# Minibinder design review: DUF669 domain-containing protein

The target was a DUF669 domain-containing protein.

Target sequence: MSFFTASIDKKAIAENGKEFITKSGIYDVVIKFVSVKVNDHGARSLNFNVLYQGSETTLYGLKLDNNDGSENFQRNIFNKLCVIAGIQNVNDPVKEVHKVGRDQKEESFDVLDQFNDLPVKVNIRFRYSKYNGEIREQREIMGFYREDGATASEIVSGTAVGVQLEKDKKYAENNRYDDGLTIADVEAWKASKSTANAAQASKDIKVQTADNPFRS

Starting binder sequence: SQIERFALAQLERAYEKLEQFQQARRRLDASEAEQQARNAANGTSGEEQRANAADFQQQRDNQDYDLDFLMEEIQFYRGLLEQAQAERAAQSQ

Backbone model:
Amino acid sequence: MSFFTASIDKKAIAENGKEFITKSGIYDVVIKFVSVKVNDHGARSLNFNVLYQGSETTLYGLKLDNNDGSENFQRNIFNKLCVIAGIQNVNDPVKEVHKVGRDQKEESFDVLDQFNDLPVKVNIRFRYSKYNGEIREQREIMGFYREDGATASEIVSGTAVGVQLEKDKKYAENNRYDDGLTIADVEAWKASKSTANAAQASKDIKVQTADNPFRS
Amino acid sequence: SQIERFALAQLERAYEKLEQFQQARRRLDASEAEQQARNAANGTSGEEQRANAADFQQQRDNQDYDLDFLMEEIQFYRGLLEQAQAERAAQSQ
């Protein structure tokens, strides 16, 4: 019985028993590794492979550089993460092989290995905008906290731990709505998406093959 | 020092962002005033007026949250600057 159910593993169904970051909030995670991506313009961005309640997920696209070579505004989030990690000088990326995705296939990454296995709190805000006439959902990294709740500023100044964290909790569950989108617009869009996901799940049951255990 | 120049550059950027925030808040307030004027001119229903107000309040809350992060950024780089200045002063003794 449970064996047959496991063989019908699809993205939506297979992930029902696992916790993933699905709404705006502050989450306790372990950074497994941080990988560097460089685009065609030489602009760097970071991806964070994290464990959340034992399940692996990837937080994508913390930008360090704009395409024109100027500093992206998200670079400050990384500067603060360095303080949280106790790192003054970030080493060049090193090649590491990690098993990722539902297939647990080995992939090679350019890794900032000083952040490997680092427990942190991460503040994630879901942002909804319009792109090419369609609603786009993005998970923004708003910031990090040390495991005890300290911000980088609190560490630098030596002030009380967790004061900023408590202030941030006031807004942490709020989504951001851009491009004239309302709360109602996004809720309707999510409902239509949920219906499509249920239809796909019903269709995939007949395949009886293991799917990726991670939805991202 | 190198850290001092870095922190000062980041503070300059942060103050530019603060100015941009103030401009964005003024534009939001102006948009709300225009909506209120249209509501009065068109006899907009009370239900629609409350929905509009809720949307503007959500946008203000988003701006307040962004400001909170900007102020924390300023505090962070001020802290780095103060540390670097204190270290330089200690070396001069």

All structures and binding effects described here were computed, not measured.

## Round 1: E72A

The predicted grip of the E72A variant on the target loosened sharply. In the starting design, E72 on binder helix 2 formed a salt bridge with target K80, hydrogen-bonded to T151 and lay against S153 and Q164. Alanine's methyl group offered neither charge nor hydrogen bonding, which probably explained why no reliable bound arrangement emerged. The starting design remained the current lead.

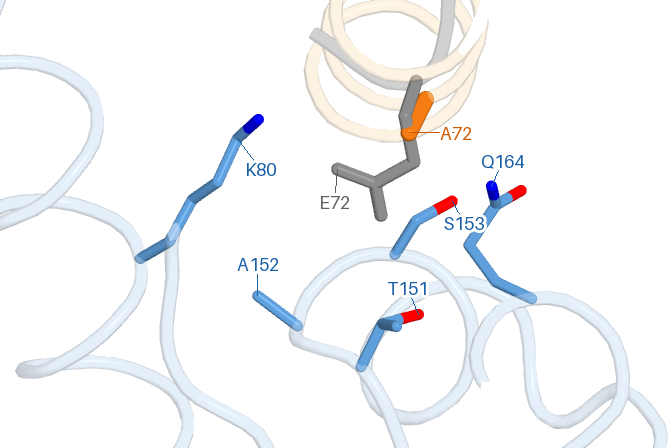
E72A is shown with the old side chain in gray, the new one in orange and target K80, T151, S153 and Q164 in blue. Each close-up shows one of several predicted models, with close polar atoms joined by dashes; a bond that most other predictions lack is treated as absent in the text.

## Round 2: E72T

Predicted binding deteriorated severely after E72T, and the binder could not be placed with confidence. Threonine could still form hydrogen bonds, but it was short, uncharged and less suited to a helix. Polarity alone apparently could not replace glutamate's pairing with target K80.

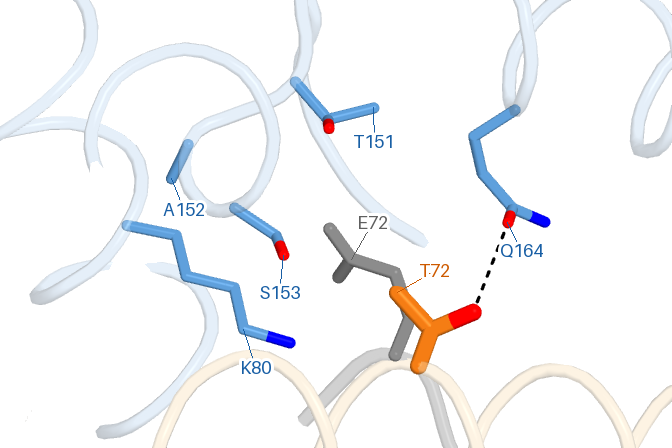
E72T is shown beside target K80, T151, S153 and Q164.

## Round 3: D66S

Judged against the current lead, the D66S variant's modelled hold was looser. D66, on binder helix 2, had formed salt bridges with target R125 and R176, whereas serine made no lasting contact. Binder E73 also stopped resting against target N76. The arginine pair seemed to need an opposing charge.

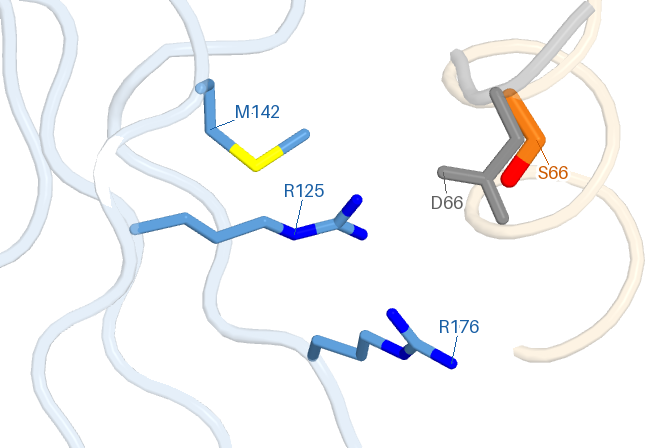
D66S is shown near target R125, M142 and R176.

## Round 4: F76Y

Taken on its own, F76Y appeared to disfavor binding in the prediction. On binder helix 2, tyrosine touched the same target residues as phenylalanine: K80, V83, A152, S153 and V156. Nearby, however, binder Y77 lost its hydrogen bond to target N79, and binder E73 its packing against target N76. The added hydroxyl may have fitted this largely nonpolar patch poorly and disturbed its neighbors.

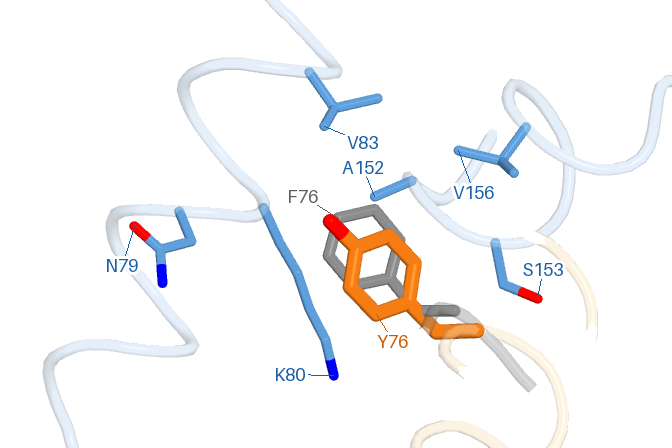
F76Y is shown among target N79, K80, V83, A152, S153 and V156.

## Round 5: D66R

The D66R variant was dropped, with far weaker predicted binding. The swap put a positive charge where aspartate had paired with target R125 and R176, and no dependable complex resulted. Repulsion and added bulk plausibly made this costlier than serine.

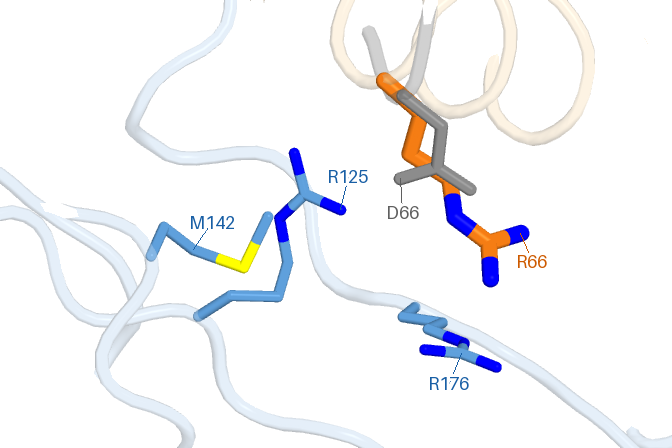
D66R is shown near target R125, M142 and R176.

## Round 6: D61E

The computed grip of the D61E variant neither tightened nor loosened appreciably. On binder helix 2, the longer acid kept aspartate's contact with target Y171 and added a hydrogen bond to N174, while binder N62 lost contact with target R176. The gain and loss may have cancelled, and the swap was not kept.

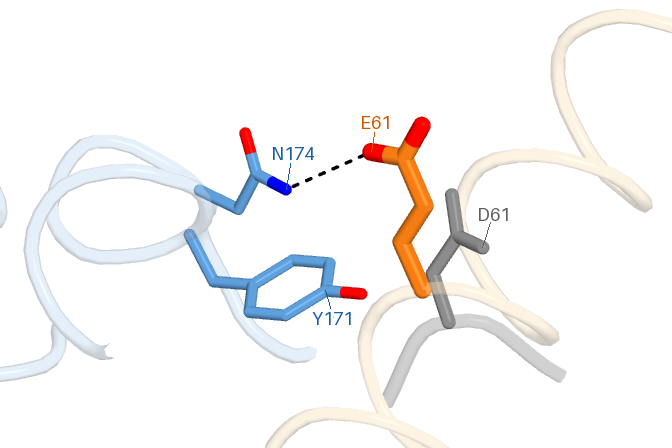
D61E is shown beside target Y171 and N174.

## Round 7: E72R

Modelled binding deteriorated greatly after E72R, leaving no trustworthy placement. Arginine reversed the charge that had paired with target K80 and needed more room near T151, S153 and Q164. As with alanine and threonine, losing the carboxylate was a likely cause.

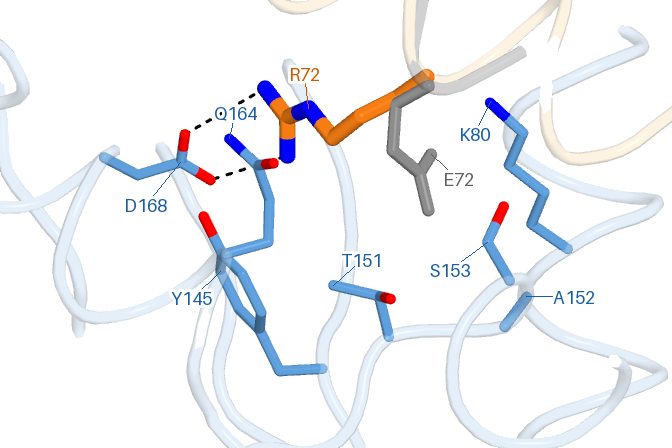
E72R is shown among target K80, Y145, T151, S153, Q164 and D168.

## Round 8: E73K

Against the current lead, the E73K variant's predicted hold was much looser. E73, on binder helix 2, had touched and hydrogen-bonded to target N76; with lysine, the binder's position became uncertain. Repulsion from nearby target K80 was one possible reason.

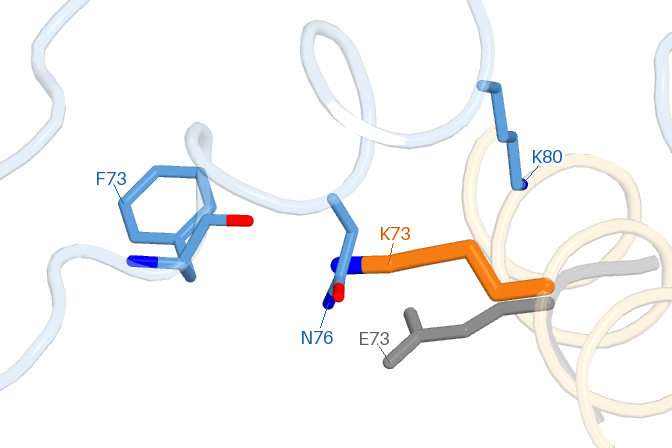
E73K is overlaid on the earlier design's pose, with target F73, N76 and K80.

## Round 9: D55E

By itself, D55E appeared binding-neutral in the model and was not adopted. D55, on binder helix 2, had rested against target T182, which glutamate only grazed. Binder E72 also lost its packing against target S153. Neither change seemed to matter much.

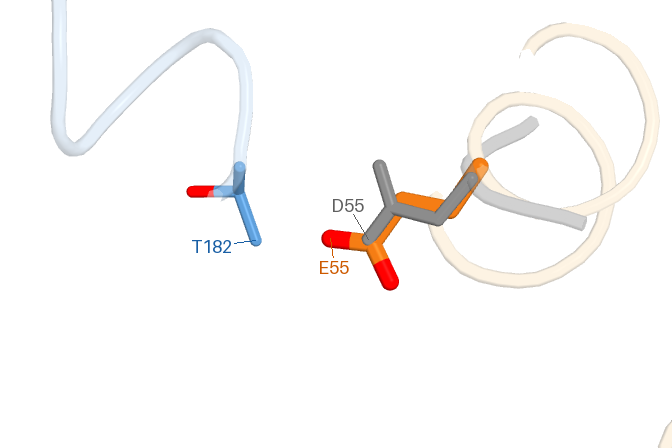
D55E is shown beside target T182.

## Round 10: Q58N

The Q58N variant was a keeper, predicted to bind better, and became the current lead. Like glutamine, asparagine at this helix 2 position hydrogen-bonded to the backbone of target N175 and lay against Y177, while binder N62 lost contact with target R176. These contacts did not explain the gain, though a shorter amide might give up less flexibility to make the same bond.

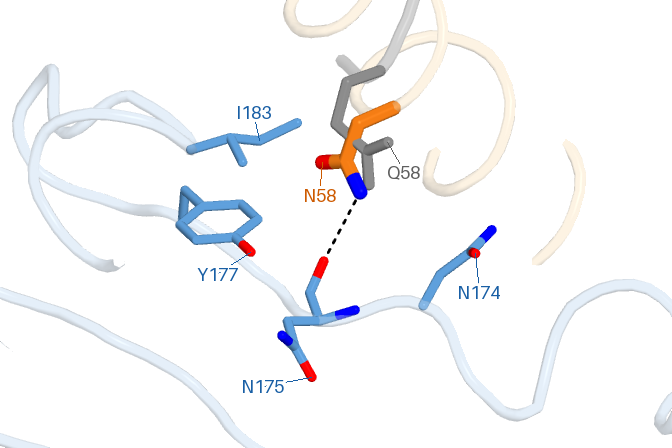
Q58N is shown among target N174, N175, Y177 and I183.

## Round 11: D68P

The predicted grip of the D68P variant loosened markedly relative to the Q58N design. Binder D68 had hydrogen-bonded to target Q164 while sitting near the like-charged D168. Proline removed that repulsion but made no stable contact, and the binder shifted. Binder Y65 gained contact with target M142 and binder E72 a hydrogen bond to target S153, but binder D55 let go of target T182 and I183, and binder N58 lost its bond to target N175. Proline, lacking a backbone NH, probably distorted helix 2.

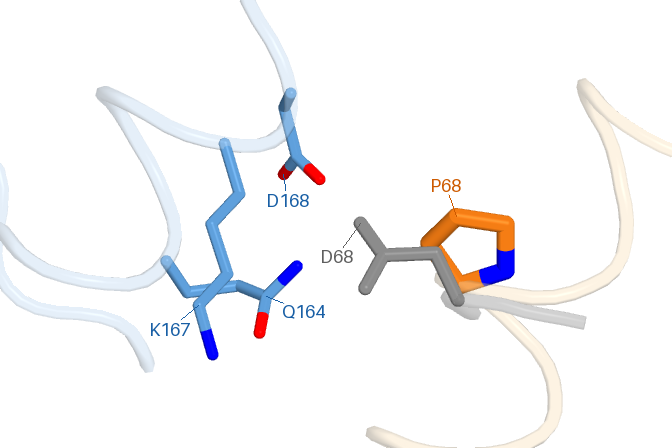
D68P is shown near target Q164, K167 and D168.

## Round 12: D66W

Computed binding deteriorated steeply after D66W, with no well-defined complex. In the current lead, binder D66 formed a salt bridge with target R176. Tryptophan removed the charge, as serine had, and its large ring probably crowded the site too.

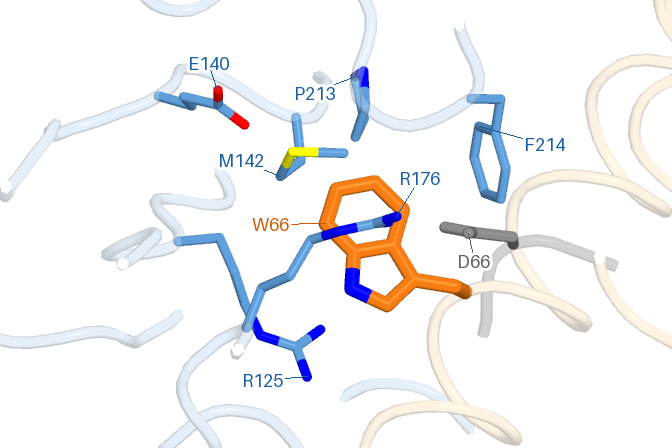
D66W is shown among target R125, E140, M142, R176, P213 and F214.

## Round 13: E72Y

Compared with the current lead, the E72Y variant's expected hold was far looser, and its placement was unresolved. In that lead, binder E72 hydrogen-bonded to target T151 and touched S153 and Q164. With small, polar, basic and aromatic replacements all faring poorly, the site seemed to favor glutamate's combination of shape and charge.

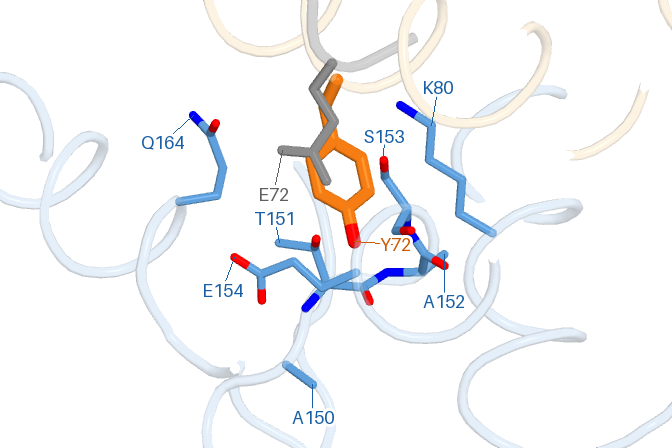
E72Y is overlaid on the earlier design's pose, with target K80, T151, S153 and Q164.

## Round 14: Q83E

Taken alone, Q83E was predicted to disfavor binding. Q83, on binder helix 2, had hydrogen-bonded to the backbone of target V156, a residue that glutamate merely brushed. The amide had probably donated that bond, which a carboxylate could not do. Renewed contact between binder N62 and target R176 did not compensate.

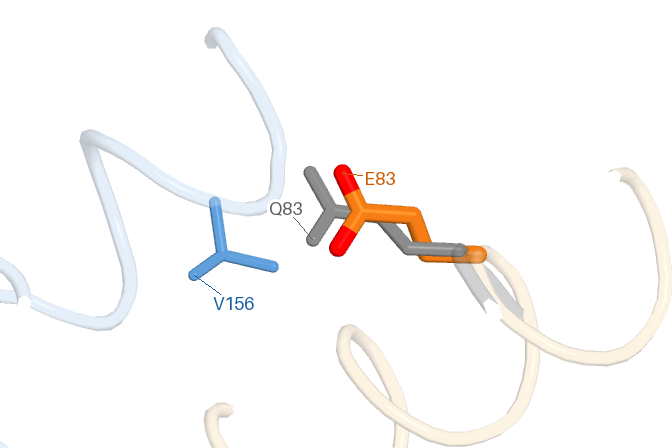
Q83E is shown beside target V156.

## Round 15: A14H

The A14H variant was kept for its better predicted binding, so the current lead now carried both A14H and Q58N. On binder helix 1, alanine had made no consistent contact, whereas histidine settled against target F73. Binder K17 and L70 also gained contact with that ring, although binder E73 lost its hydrogen bond to target N76. Covering the aromatic side chain likely accounted for the gain.

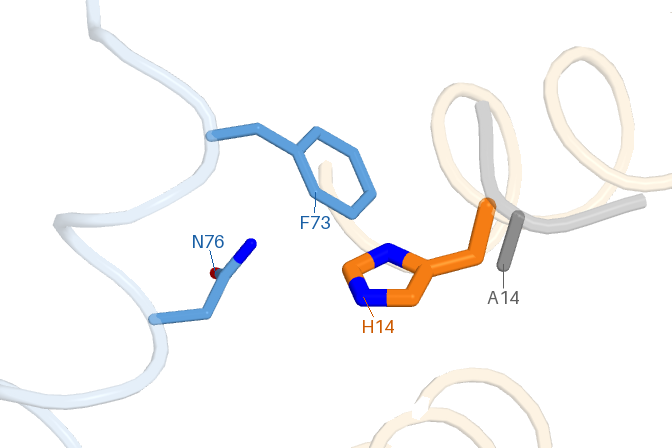
A14H is shown beside target F73 and N76.

## Round 16: D61L

The modelled grip of the D61L variant loosened. Leucine kept aspartate's contact with target Y171 and also touched N174, but binder Y65 lost its packing against target D168 and A172, and binder D66 its salt bridge with target R125. Binder D68 gained a hydrogen bond to target Q164 while approaching the like-charged D168. Since glutamate had been tolerated, a branched, nonpolar side chain may have unsettled this stretch of helix 2.

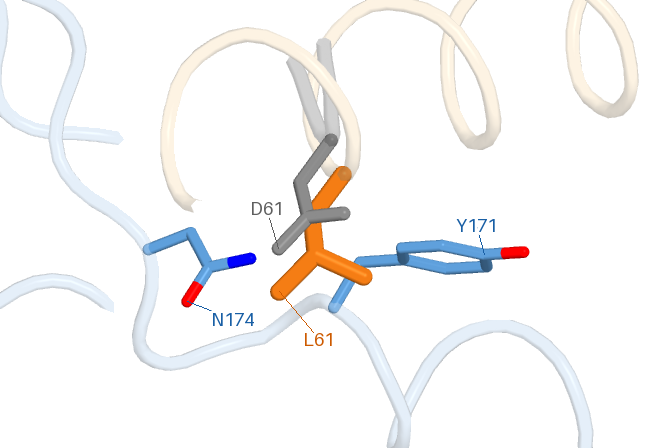
D61L is shown beside target Y171 and N174.

## Round 17: Y77R

Judged against the current lead, the Y77R variant's predicted hold was far looser. Y77, on binder helix 2, had lain against target N76 and hydrogen-bonded to both N76 and N79; arginine kept only the N76 bond. On helix 1, R13 lost its salt bridge with target E71, and binder H14 and K17 came away from target F73. Binder E73 and D68 gained hydrogen bonds to target N76 and Q164 respectively, though D68 also neared target D168. The tyrosine ring may have helped seat both helices.

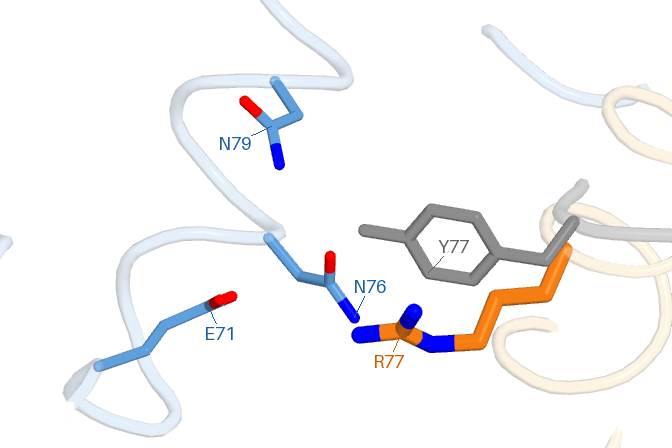
Y77R is shown with target E71, N76 and N79.

## The design with A14H and Q58N

The best design overall carried A14H and Q58N. It was predicted to bind far better than the start, with a confidently modelled interface.

Final binder sequence: SQIERFALAQLERHYEKLEQFQQARRRLDASEAEQQARNAANGTSGEEQRANAADFQNQRDNQDYDLDFLMEEIQFYRGLLEQAQAERAAQSQ

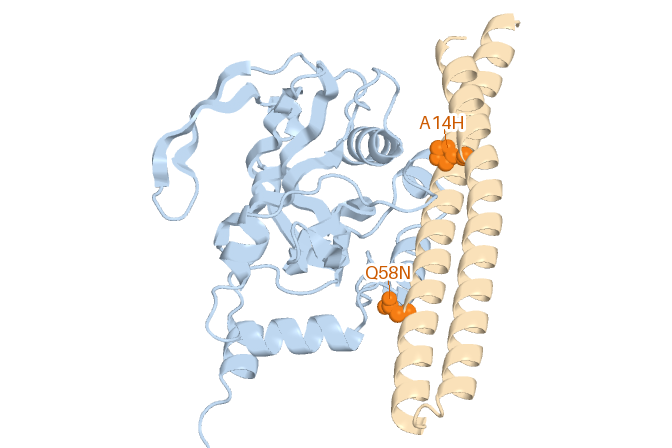
The whole final complex is shown with the target in pale blue, the binder in pale orange and the A14H and Q58N side chains as orange spheres.

## What the predictions favored

Binder helix 2 carried most of the interface. The predictions favored acids facing the target's basic residues: D66 near target R125 and R176, and binder E72 and E73 near target K80. They preferred phenylalanine at binder position 76, against the patch around target V83 and V156, and tyrosine at position 77, against target N76 and N79. Amides suited the target's backbone, with binder N58 bonding to N175 and binder Q83 to V156. Either acid served at binder positions 55 and 61.

On helix 1, histidine at position 14 was favored over alanine as cover for target F73. Binder Q10 and R13 engaged target E71, and on helix 2, Y65 and F69 met target M142, but these positions were never varied.

The predictions argued against removing or reversing the charge at binder positions 66 and 72, or reversing it at 73. They also disfavored proline at 68, leucine at 61, an added hydroxyl at 76, arginine at 77 and glutamate at 83.